Designing a minibinder against a Facklamia tetraphosphatase

The surface covered by the binder was a largely helical face of the symmetrical bis(5'-nucleosyl)-tetraphosphatase from Facklamia, where hydrophobic side chains and a proline-bearing loop lay among charged residues. Every structure here was predicted, and every change in binding came from a model judging those predicted interfaces, with nothing measured.

Target sequence: MKMITYQTNWLTISRDELIERLRIKLSPKRFKHVLGVEATGMMLAKRYHESVEKVSIVCLMHDYAKEMPDAQLLELALAYYPKENLRLANGAIWHGFAAAQICRQEFACQDDEILQAIAFHTTGQPDMSQLAKILYLADYIEPGRQFEGVDRIRKKAFENLDQACYDKIRMSFSHLMDQSAVIYPLQLEAYNAWTQRIKKEGVI

Starting binder, 81 residues: MSKAKKLLQKLWDIYQYWNDNYEDLTEEEVEELELEAASIAEELAKEEMDDDEEAEYFMLMLALYVVLEAYDYSLEEEEEQ

Here is the predicted structure of the unmutated complex.
């Protein structure tokens, strides 16, 4: 069943065409996750008065490159975000930049807000648009997620978008440290900037 | 347990079964799950729910929507082939 029809020219393909490409490119489990992210993101878009079509696009696109080989991921990521230190990262960081490059190159997307939301959806950014915040959070709270504490963040997401995003930033950073993962510098920059802003607002 | 909580648990059971098996269910099995879920939702509409129960119901209906959508797209592939 179709929830929306794309009526703008942000992409050269329809939602149905994008969905079919995703179904072919992704495992069934990843495809279901992407649909869950879109559904969750569209509900957040309604709550926060964001473009539902833009949110659908970024949610469907965010994992488009997720299951591509690492060599292709890095090549596409560097084409979008030419930072040599990307070579220190991995597919978890690369696939967002790669998906943004595909969105720009193959689907002719010229909207920088859409492209940045996709590109940085794993790391976050120091200064995120509302569109970026919605995708960032929808990826974390979609109905298929079952980690401890997810229901609290789901509730907060519909009450206060920034607080929920900050909770994700903190939990994601803590998780990376628990795994002894290499932390890509942008993730630390996002954490620091968000922490400073939230403390100034007196919430922490 | 309140009637609303019992009904929500039944919906969770339907979701979990569908989610775990969505690639393997027949059209007839999916129709039965949809009808059962719709019947429970109609009963829930008659119940008073607190804020936590309302939030749970919202996420559960969203979860069921996602599983149905994923299943429907798998059927479109088969029909075209």
């Amino acid at each position: 069943m179709k929830m929306i029809t794309y009526q703008t020219n942000w992409l050269t393909i329809s939602r149905d065409e994008l969905i079919e490409r995703l179904r072919i490119k992704l495992s069934p489990k990843r495809f279901k996750h992407v649909l869950g992210v879109e559904a969750t993101g569209m509900m957040l878009a309604k709550r926060y008065h964001e473009s539902v079509e833009k949110v659908s696009i970024v949610c469907l696109m965010h994992d488009y490159a997720k299951e591509m080989p690492d060599a292709q991921l890095l090549e596409l990521a560097l084409a979008y975000y030419p930072k040599e230190n990307l070579r220190l990262a991995n597919g978890a960081i690369w696939h967002g930049f790669a998906a943004a490059q595909i969105c720009r190159q193959e689907f002719a997307c010229q909207d920088d807000e859409i492209l940045q939301a996709i590109a940085f959806h794993t790391t976050g950014q120091p200064d995120m648009s509302q569109l970026a915040k919605i995708l960032y959070l929808a990826d974390y709270i979609e109905p298929g997620r079952q980690f401890e504490g997810v229901d609290r963040i789901r509730k907060k997401a519909f009450e206060n978008l920034d607080q929920a995003c900050y909770d994700k930033i903190r939990m994601s950073f803590s998780h990376l440290m628990d795994q002894s993962a290499v932390i890509y510098p942008l993730q630390l920059e996002a954490y620091n900037a968000w922490t400073q802003r939230i403390k100034k607002e007196g919430v922490i | 347990m309140s009637k609303a909580k019992k009904l929500l648990q039944k919906l969770w059971d339907i979701y979990q079964y569908w989610n775990d098996n969505y690639e393997d269910l027949t059209e007839e099995e999916v129709e039965e799950l949809e009808l059962e879920a719709a019947s429970i939702a109609e009963e829930l509409a008659k119940e008073e729910m607190d804020d936590d129960e309302e939030a749970e119901y919202f996420m559960l209906m969203l979860a069921l929507y996602v599983v149905l959508e994923a299943y429907d797209y798998s059927l479109e592939e088969e029909e075209e082939q």

The binder laid its third helix across this face, with Leu62 and Val66 in the middle, against the target's stretch from Leu35 to Met43. One end of the helix reached the target's Lys155 and the other its Arg23, while the binder's first helix and the following loop met the target's Lys32 and Pro28. Each mutant of the binder was compared with the incumbent, the best design up to that point.

The first mutant combined tyrosine 15 to leucine, phenylalanine 58 to tyrosine and leucine 62 to asparagine, and it scored far below the starting design. The model could not place it with confidence. Tyr15 had only grazed the target's Pro143 and Gly144, but Phe58 had rested on the target's Met43 and Phe158, and Leu62 on its Ala39, Thr40, Met43 and Pro143. Putting a polar amide into that mostly hydrophobic patch was a plausible cause, though the mutations could not be judged separately.

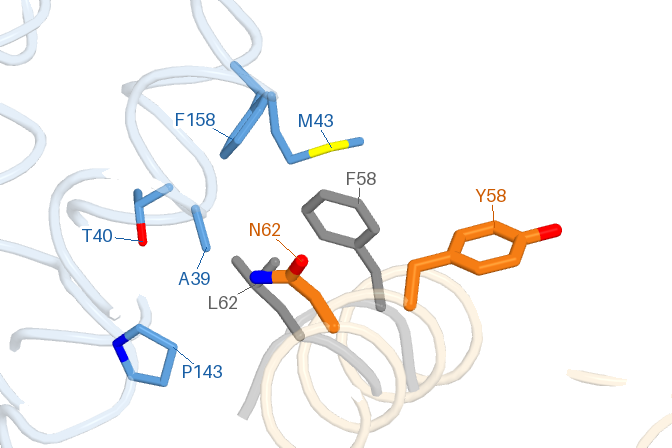
Leucine 62 to asparagine and phenylalanine 58 to tyrosine, laid onto the earlier pose near the target's Ala39, Thr40, Met43, Pro143 and Phe158, with old side chains gray, new ones orange and target residues blue. These views use one predicted model apiece and draw its polar contacts as dashes; the text goes by what most predictions agree on, which may be fewer bonds.

Glutamate 56 to glutamine scored above the incumbent and replaced it. Neither side chain kept a steady contact with the target, so the contacts did not explain the gain. Removing a negative charge from a very acidic binder may have helped.

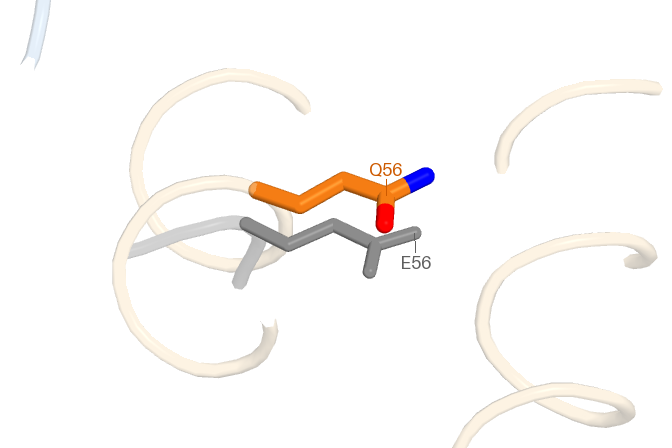
Glutamate 56 to glutamine, with no target residue near enough to be drawn.

With phenylalanine 58 to methionine, the design scored below the incumbent. Methionine still reached the target's Met43 but gave up its Phe158, suggesting that the aromatic contact was useful in this design. Elsewhere, the binder's Tyr65 picked up the target's Met1, and its Tyr22 stopped packing against the target's Pro28.

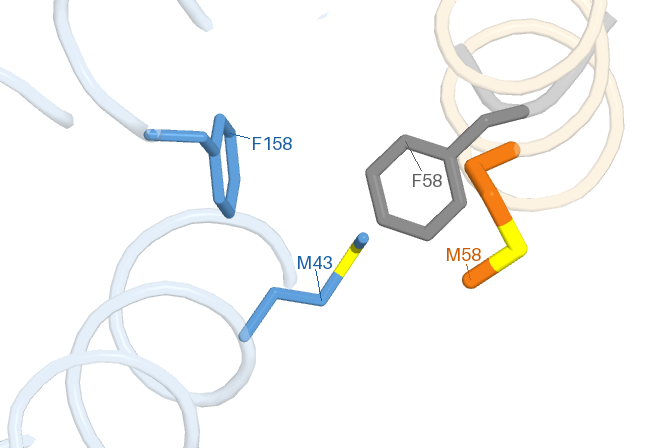
Phenylalanine 58 to methionine beside the target's Met43 and Phe158.

A mutant carrying leucine 62 to glycine, glutamate 69 to glycine and tyrosine 73 to asparagine scored far below the incumbent, with no reliable placement on the target. Leu62 had filled the central patch. Glu69 had formed a salt bridge with the target's Arg15 and leaned on its Leu35, while Tyr73 had covered the target's Ile19 and Phe31 and hydrogen-bonded to its Asp16. The replacements stripped away much of that surface, and the glycines probably loosened the helix too.

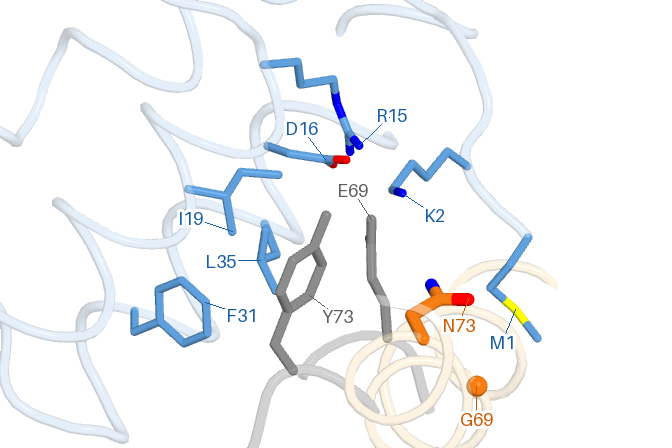
Tyrosine 73 to asparagine and glutamate 69 to glycine, laid onto the earlier pose near the target's Arg15, Asp16, Ile19, Phe31 and Leu35.

Aspartate 51 to glutamine, leucine 62 to methionine and glutamate 69 to proline together scored far below the incumbent. Again no dependable complex emerged. Asp51 had merely brushed the target's Lys155, and methionine kept position 62 hydrophobic. Proline was the likeliest culprit, since it both removed the charge that paired with the target's Arg15 and tends to break helices, but it was not tested alone.

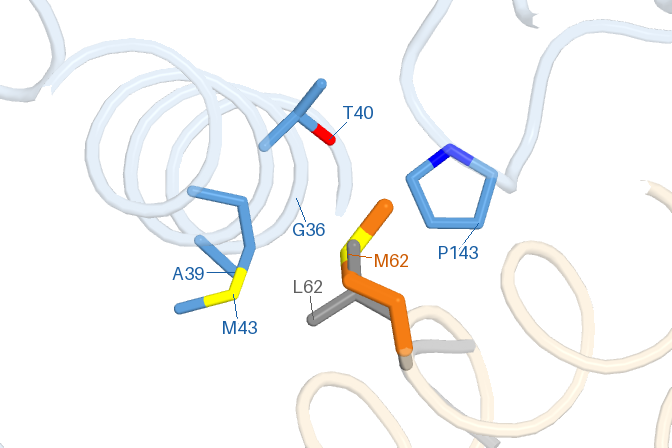
Leucine 62 to methionine, laid onto the earlier pose among the target's Gly36, Ala39, Thr40, Met43 and Pro143.

Changing alanine 63 to glutamate gave a mutant that scored far below the incumbent. Alanine's methyl group had sat against the target's Pro143, and this substitution alone left the model unsure where the binder belonged. There was probably too little room against that loop for a long side chain, and a buried carboxylate would also lose favorable contact with water.

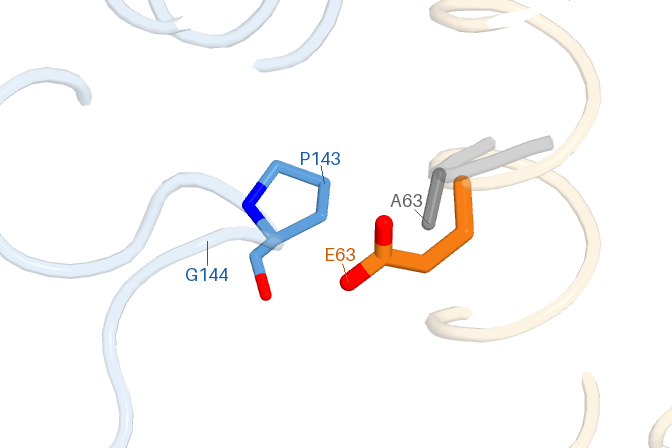
Alanine 63 to glutamate next to the target's Pro143 and Gly144.

Aspartate 52 to glutamate scored below the incumbent. Asp52 had made a salt bridge with the target's Lys155, whereas glutamate held no steady contact, although the binder's Tyr65 gained one with the target's Met1. The charge was unchanged, so the extra methylene presumably left it poorly positioned.

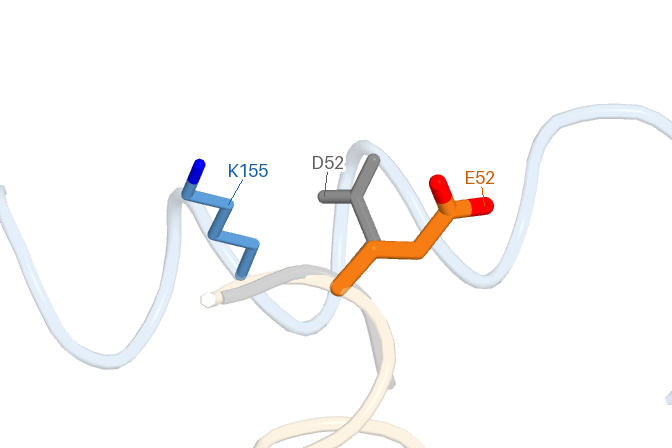
Aspartate 52 to glutamate near the target's Lys155.

The combination of asparagine 19 to serine, methionine 59 to phenylalanine and serine 74 to tyrosine scored above the incumbent, and all three were carried forward. Ser19 kept a hydrogen bond to the target's Lys32 and packed against it, losing the backbone hydrogen bond seen with asparagine. Phe59 took over methionine's contacts with the target's Pro143 and Arg154, offering a flat ring that suits both proline and arginine. Tyr74 reached the target's Arg23 and Phe31, where serine had made no lasting contact.

The surroundings shifted as well. The binder's Tyr15 and Val67 engaged the target's Lys32, and its Ala70 met the target's Phe31, while Phe58 lost the target's Phe158 and Leu62 lost the target's Thr40. Broader packing probably explained the gain, but no single mutation could be credited.

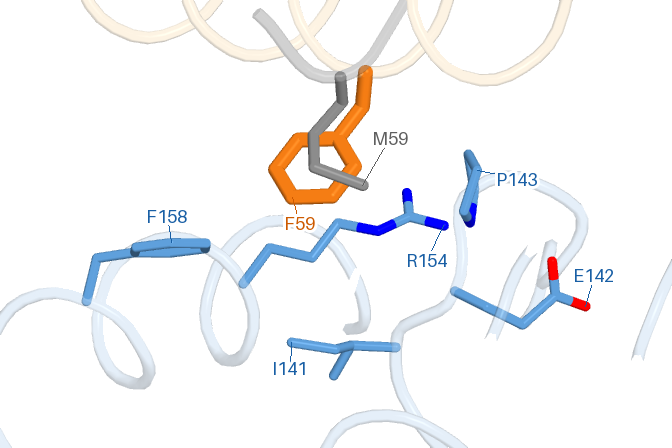
Methionine 59 to phenylalanine among the target's Ile141, Pro143, Arg154 and Phe158.

Phenylalanine 59 to glutamate, tyrosine 65 to isoleucine and tyrosine 74 to aspartate, made together, scored far below the new incumbent and yielded no trustworthy pose. The old rings had lain on the target's Pro143 and Arg154, its Met1, and its Arg23 and Phe31, respectively. Acids might seem natural partners for those arginines, but the result suggested that charge could not make up for the lost aromatic surface.

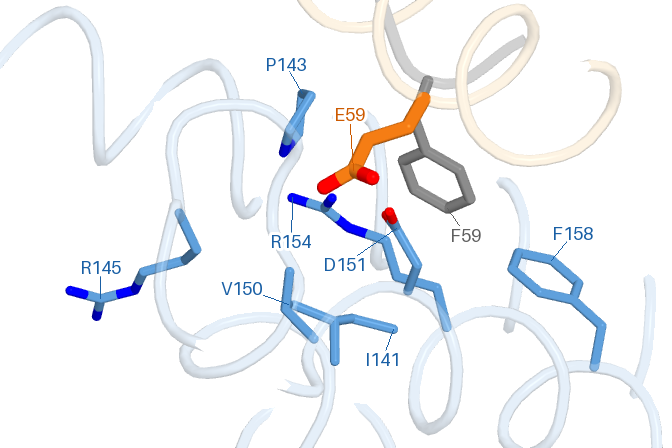
Phenylalanine 59 to glutamate, laid onto the earlier pose near the target's Ile141, Pro143, Asp151, Arg154 and Phe158.

A mutant with aspartate 51 to glutamate, phenylalanine 58 to methionine and glutamate 77 to alanine scored above the incumbent and took its place. The longer Glu51 formed a salt bridge with the target's Lys155, which aspartate had hardly reached. Ala77 gave up a salt bridge with the target's Arg23 but still packed against it, and escaped the like charge of the target's Glu20. Methionine 58 had been a setback on its own, but Phe58 had since lost the target's Phe158, so keeping only the target's Met43 may now have cost little. The binder's Tyr15 also gained the target's Gly144, and its Tyr74 the target's Pro28. Which mutation mattered most remained open.

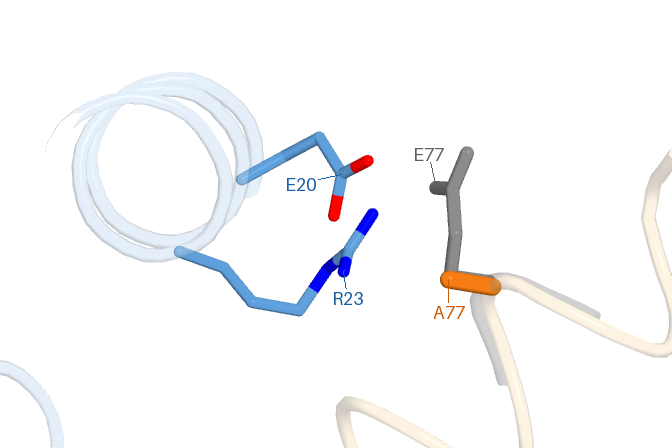
Glutamate 77 to alanine beside the target's Glu20 and Arg23.

Combining glutamate 51 to phenylalanine, phenylalanine 59 to leucine and alanine 70 to aspartate scored far below the incumbent. The model found no convincing way to dock this mutant. Position 51 could no longer pair with the target's Lys155, and leucine replaced a ring that by now spanned the target's Thr40, Pro143, Arg154 and Phe158. Aspartate put a charge where alanine had nestled against the target's Phe31 and Lys32. Any of these could have contributed.

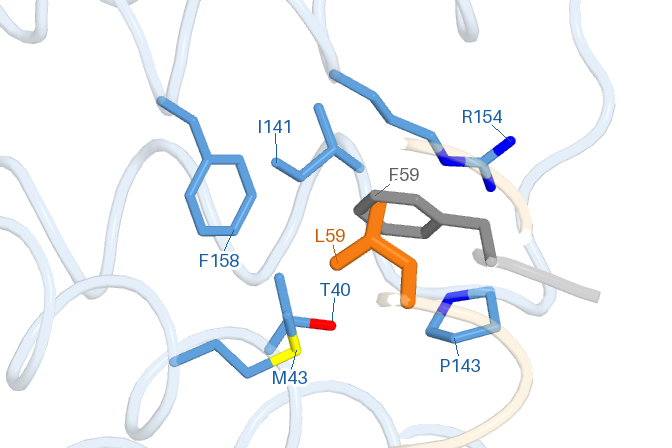
Phenylalanine 59 to leucine amid the target's Thr40, Met43, Pro143, Arg154 and Phe158.

Serine 19 to tryptophan, glutamine 56 to aspartate and phenylalanine 59 to isoleucine jointly scored far below the incumbent. Ile59 kept the target's Pro143 and Arg154 but missed its Thr40 and Phe158. Gln56 had by this stage formed a hydrogen bond with the target's Asp151, and aspartate lost that contact, as might be expected of an acid facing an acid. Trp19 packed against the target's Lys32 and Gly144, with a backbone hydrogen bond to the lysine, but the binder's Tyr15 lost both of those partners, possibly through crowding, and its Ala70 lost the lysine. New hydrogen bonds from the binder's Gln16 and Tyr73 to the target's Gln146 and Asp16, respectively, did not compensate.

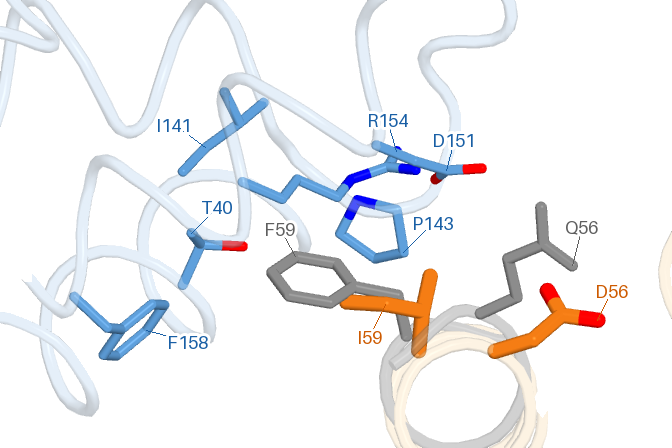
Phenylalanine 59 to isoleucine and glutamine 56 to aspartate near the target's Thr40, Pro143, Asp151, Arg154 and Phe158.

Glutamate 23 to arginine, in the binder's loop, scored below the incumbent. Both side chains lay against the target's Pro28, but the binder's Tyr15 stopped packing on the target's Gly144, as did its Ser19 on the target's Lys32. A positive charge may have been unwelcome near the target's Lys29 and Lys32, though no direct repulsion appeared among the contacts.

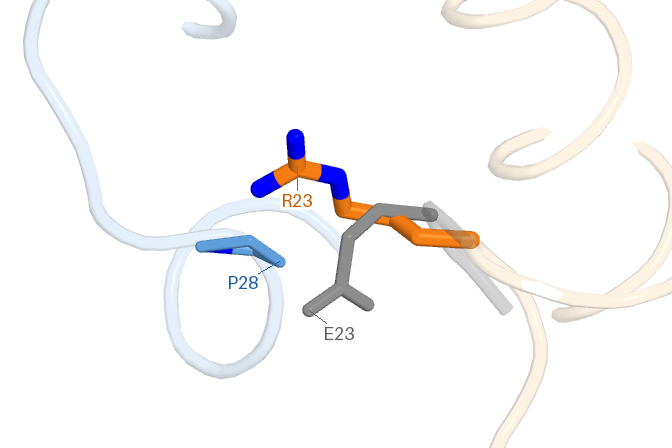
Glutamate 23 to arginine beside the target's Pro28.

The mutant with phenylalanine 59 to tyrosine, tyrosine 74 to tryptophan and alanine 77 to valine scored below the incumbent. Tyr59 held the target's Pro143 and Arg154 but lost its Thr40 and Phe158, and Trp74 held the target's Arg23 and Pro28 but lost its Phe31. Val77 touched the target's Arg23 as alanine had. The binder's Glu69 was no longer close to the like charge of the target's Glu38, but that relief was seemingly outweighed by the poorer fit of the larger rings.

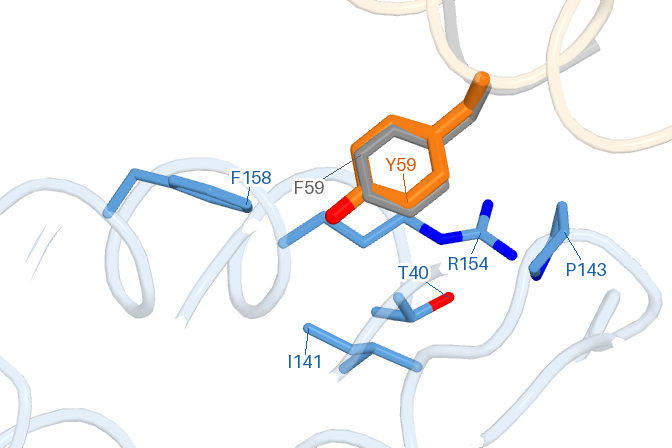
Phenylalanine 59 to tyrosine among the target's Thr40, Ile141, Pro143, Arg154 and Phe158.

When valine 67 to alanine was tried, it scored below the incumbent. Valine had pressed against the target's Lys32, which alanine scarcely reached, and the binder's Ala77 also lost the target's Arg23. Lysine has a long hydrocarbon stem, and covering it apparently counted.

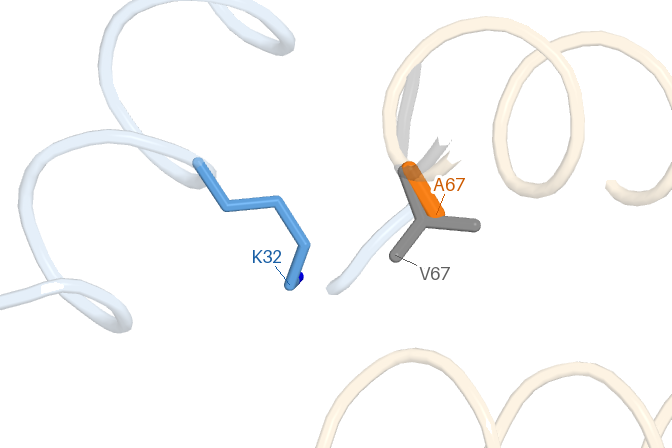
Valine 67 to alanine next to the target's Lys32.

The best design overall was therefore the incumbent carrying Ser19, Glu51, Gln56, Met58, Phe59, Tyr74 and Ala77. It scored far above the start, and its interface was predicted with confidence.

Final binder: MSKAKKLLQKLWDIYQYWSDNYEDLTEEEVEELELEAASIAEELAKEEMDEDEEAQYMFLMLALYVVLEAYDYYLEAEEEQ

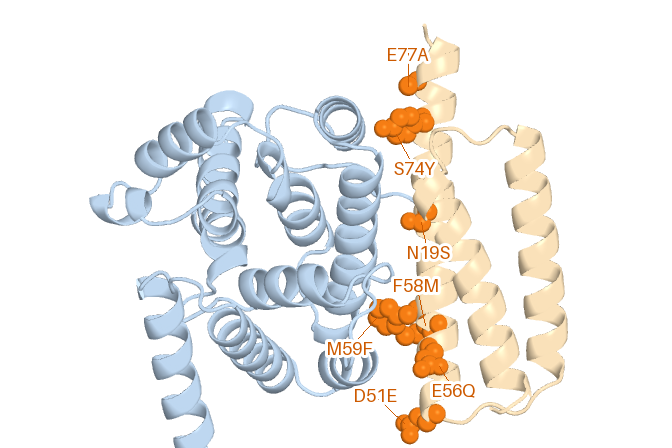
The whole final complex, with the target pale blue, the binder pale orange and the side chains that differ from the start shown as orange spheres.

The predictions favored a continuous third helix with a hydrophobic middle: Leu62 and Val66 over the target's Leu35 to Met43 stretch, and small Ala63 and Ala70 against the target's Pro143 and Phe31, respectively. They favored phenylalanine at binder position 59, between the target's Pro143, Arg154 and Phe158, and tyrosines at 73 and 74 around the target's Phe31, although those preferences rested on combined mutations. The target's Lys32 was best served by valine at 67 and hydrogen bonds from the binder's Tyr15 and Ser19. Around the rim, the favored pattern was a neutral amide at 56 by the target's Asp151, acids placed to reach the target's Lys155 and Arg15, and alanine at 77 near its Glu20. The predictions argued against glutamate at 63 or 52, arginine at 23 and trimming 67, and, less directly, against polar side chains in the central patch or glycine and proline within the binding helix.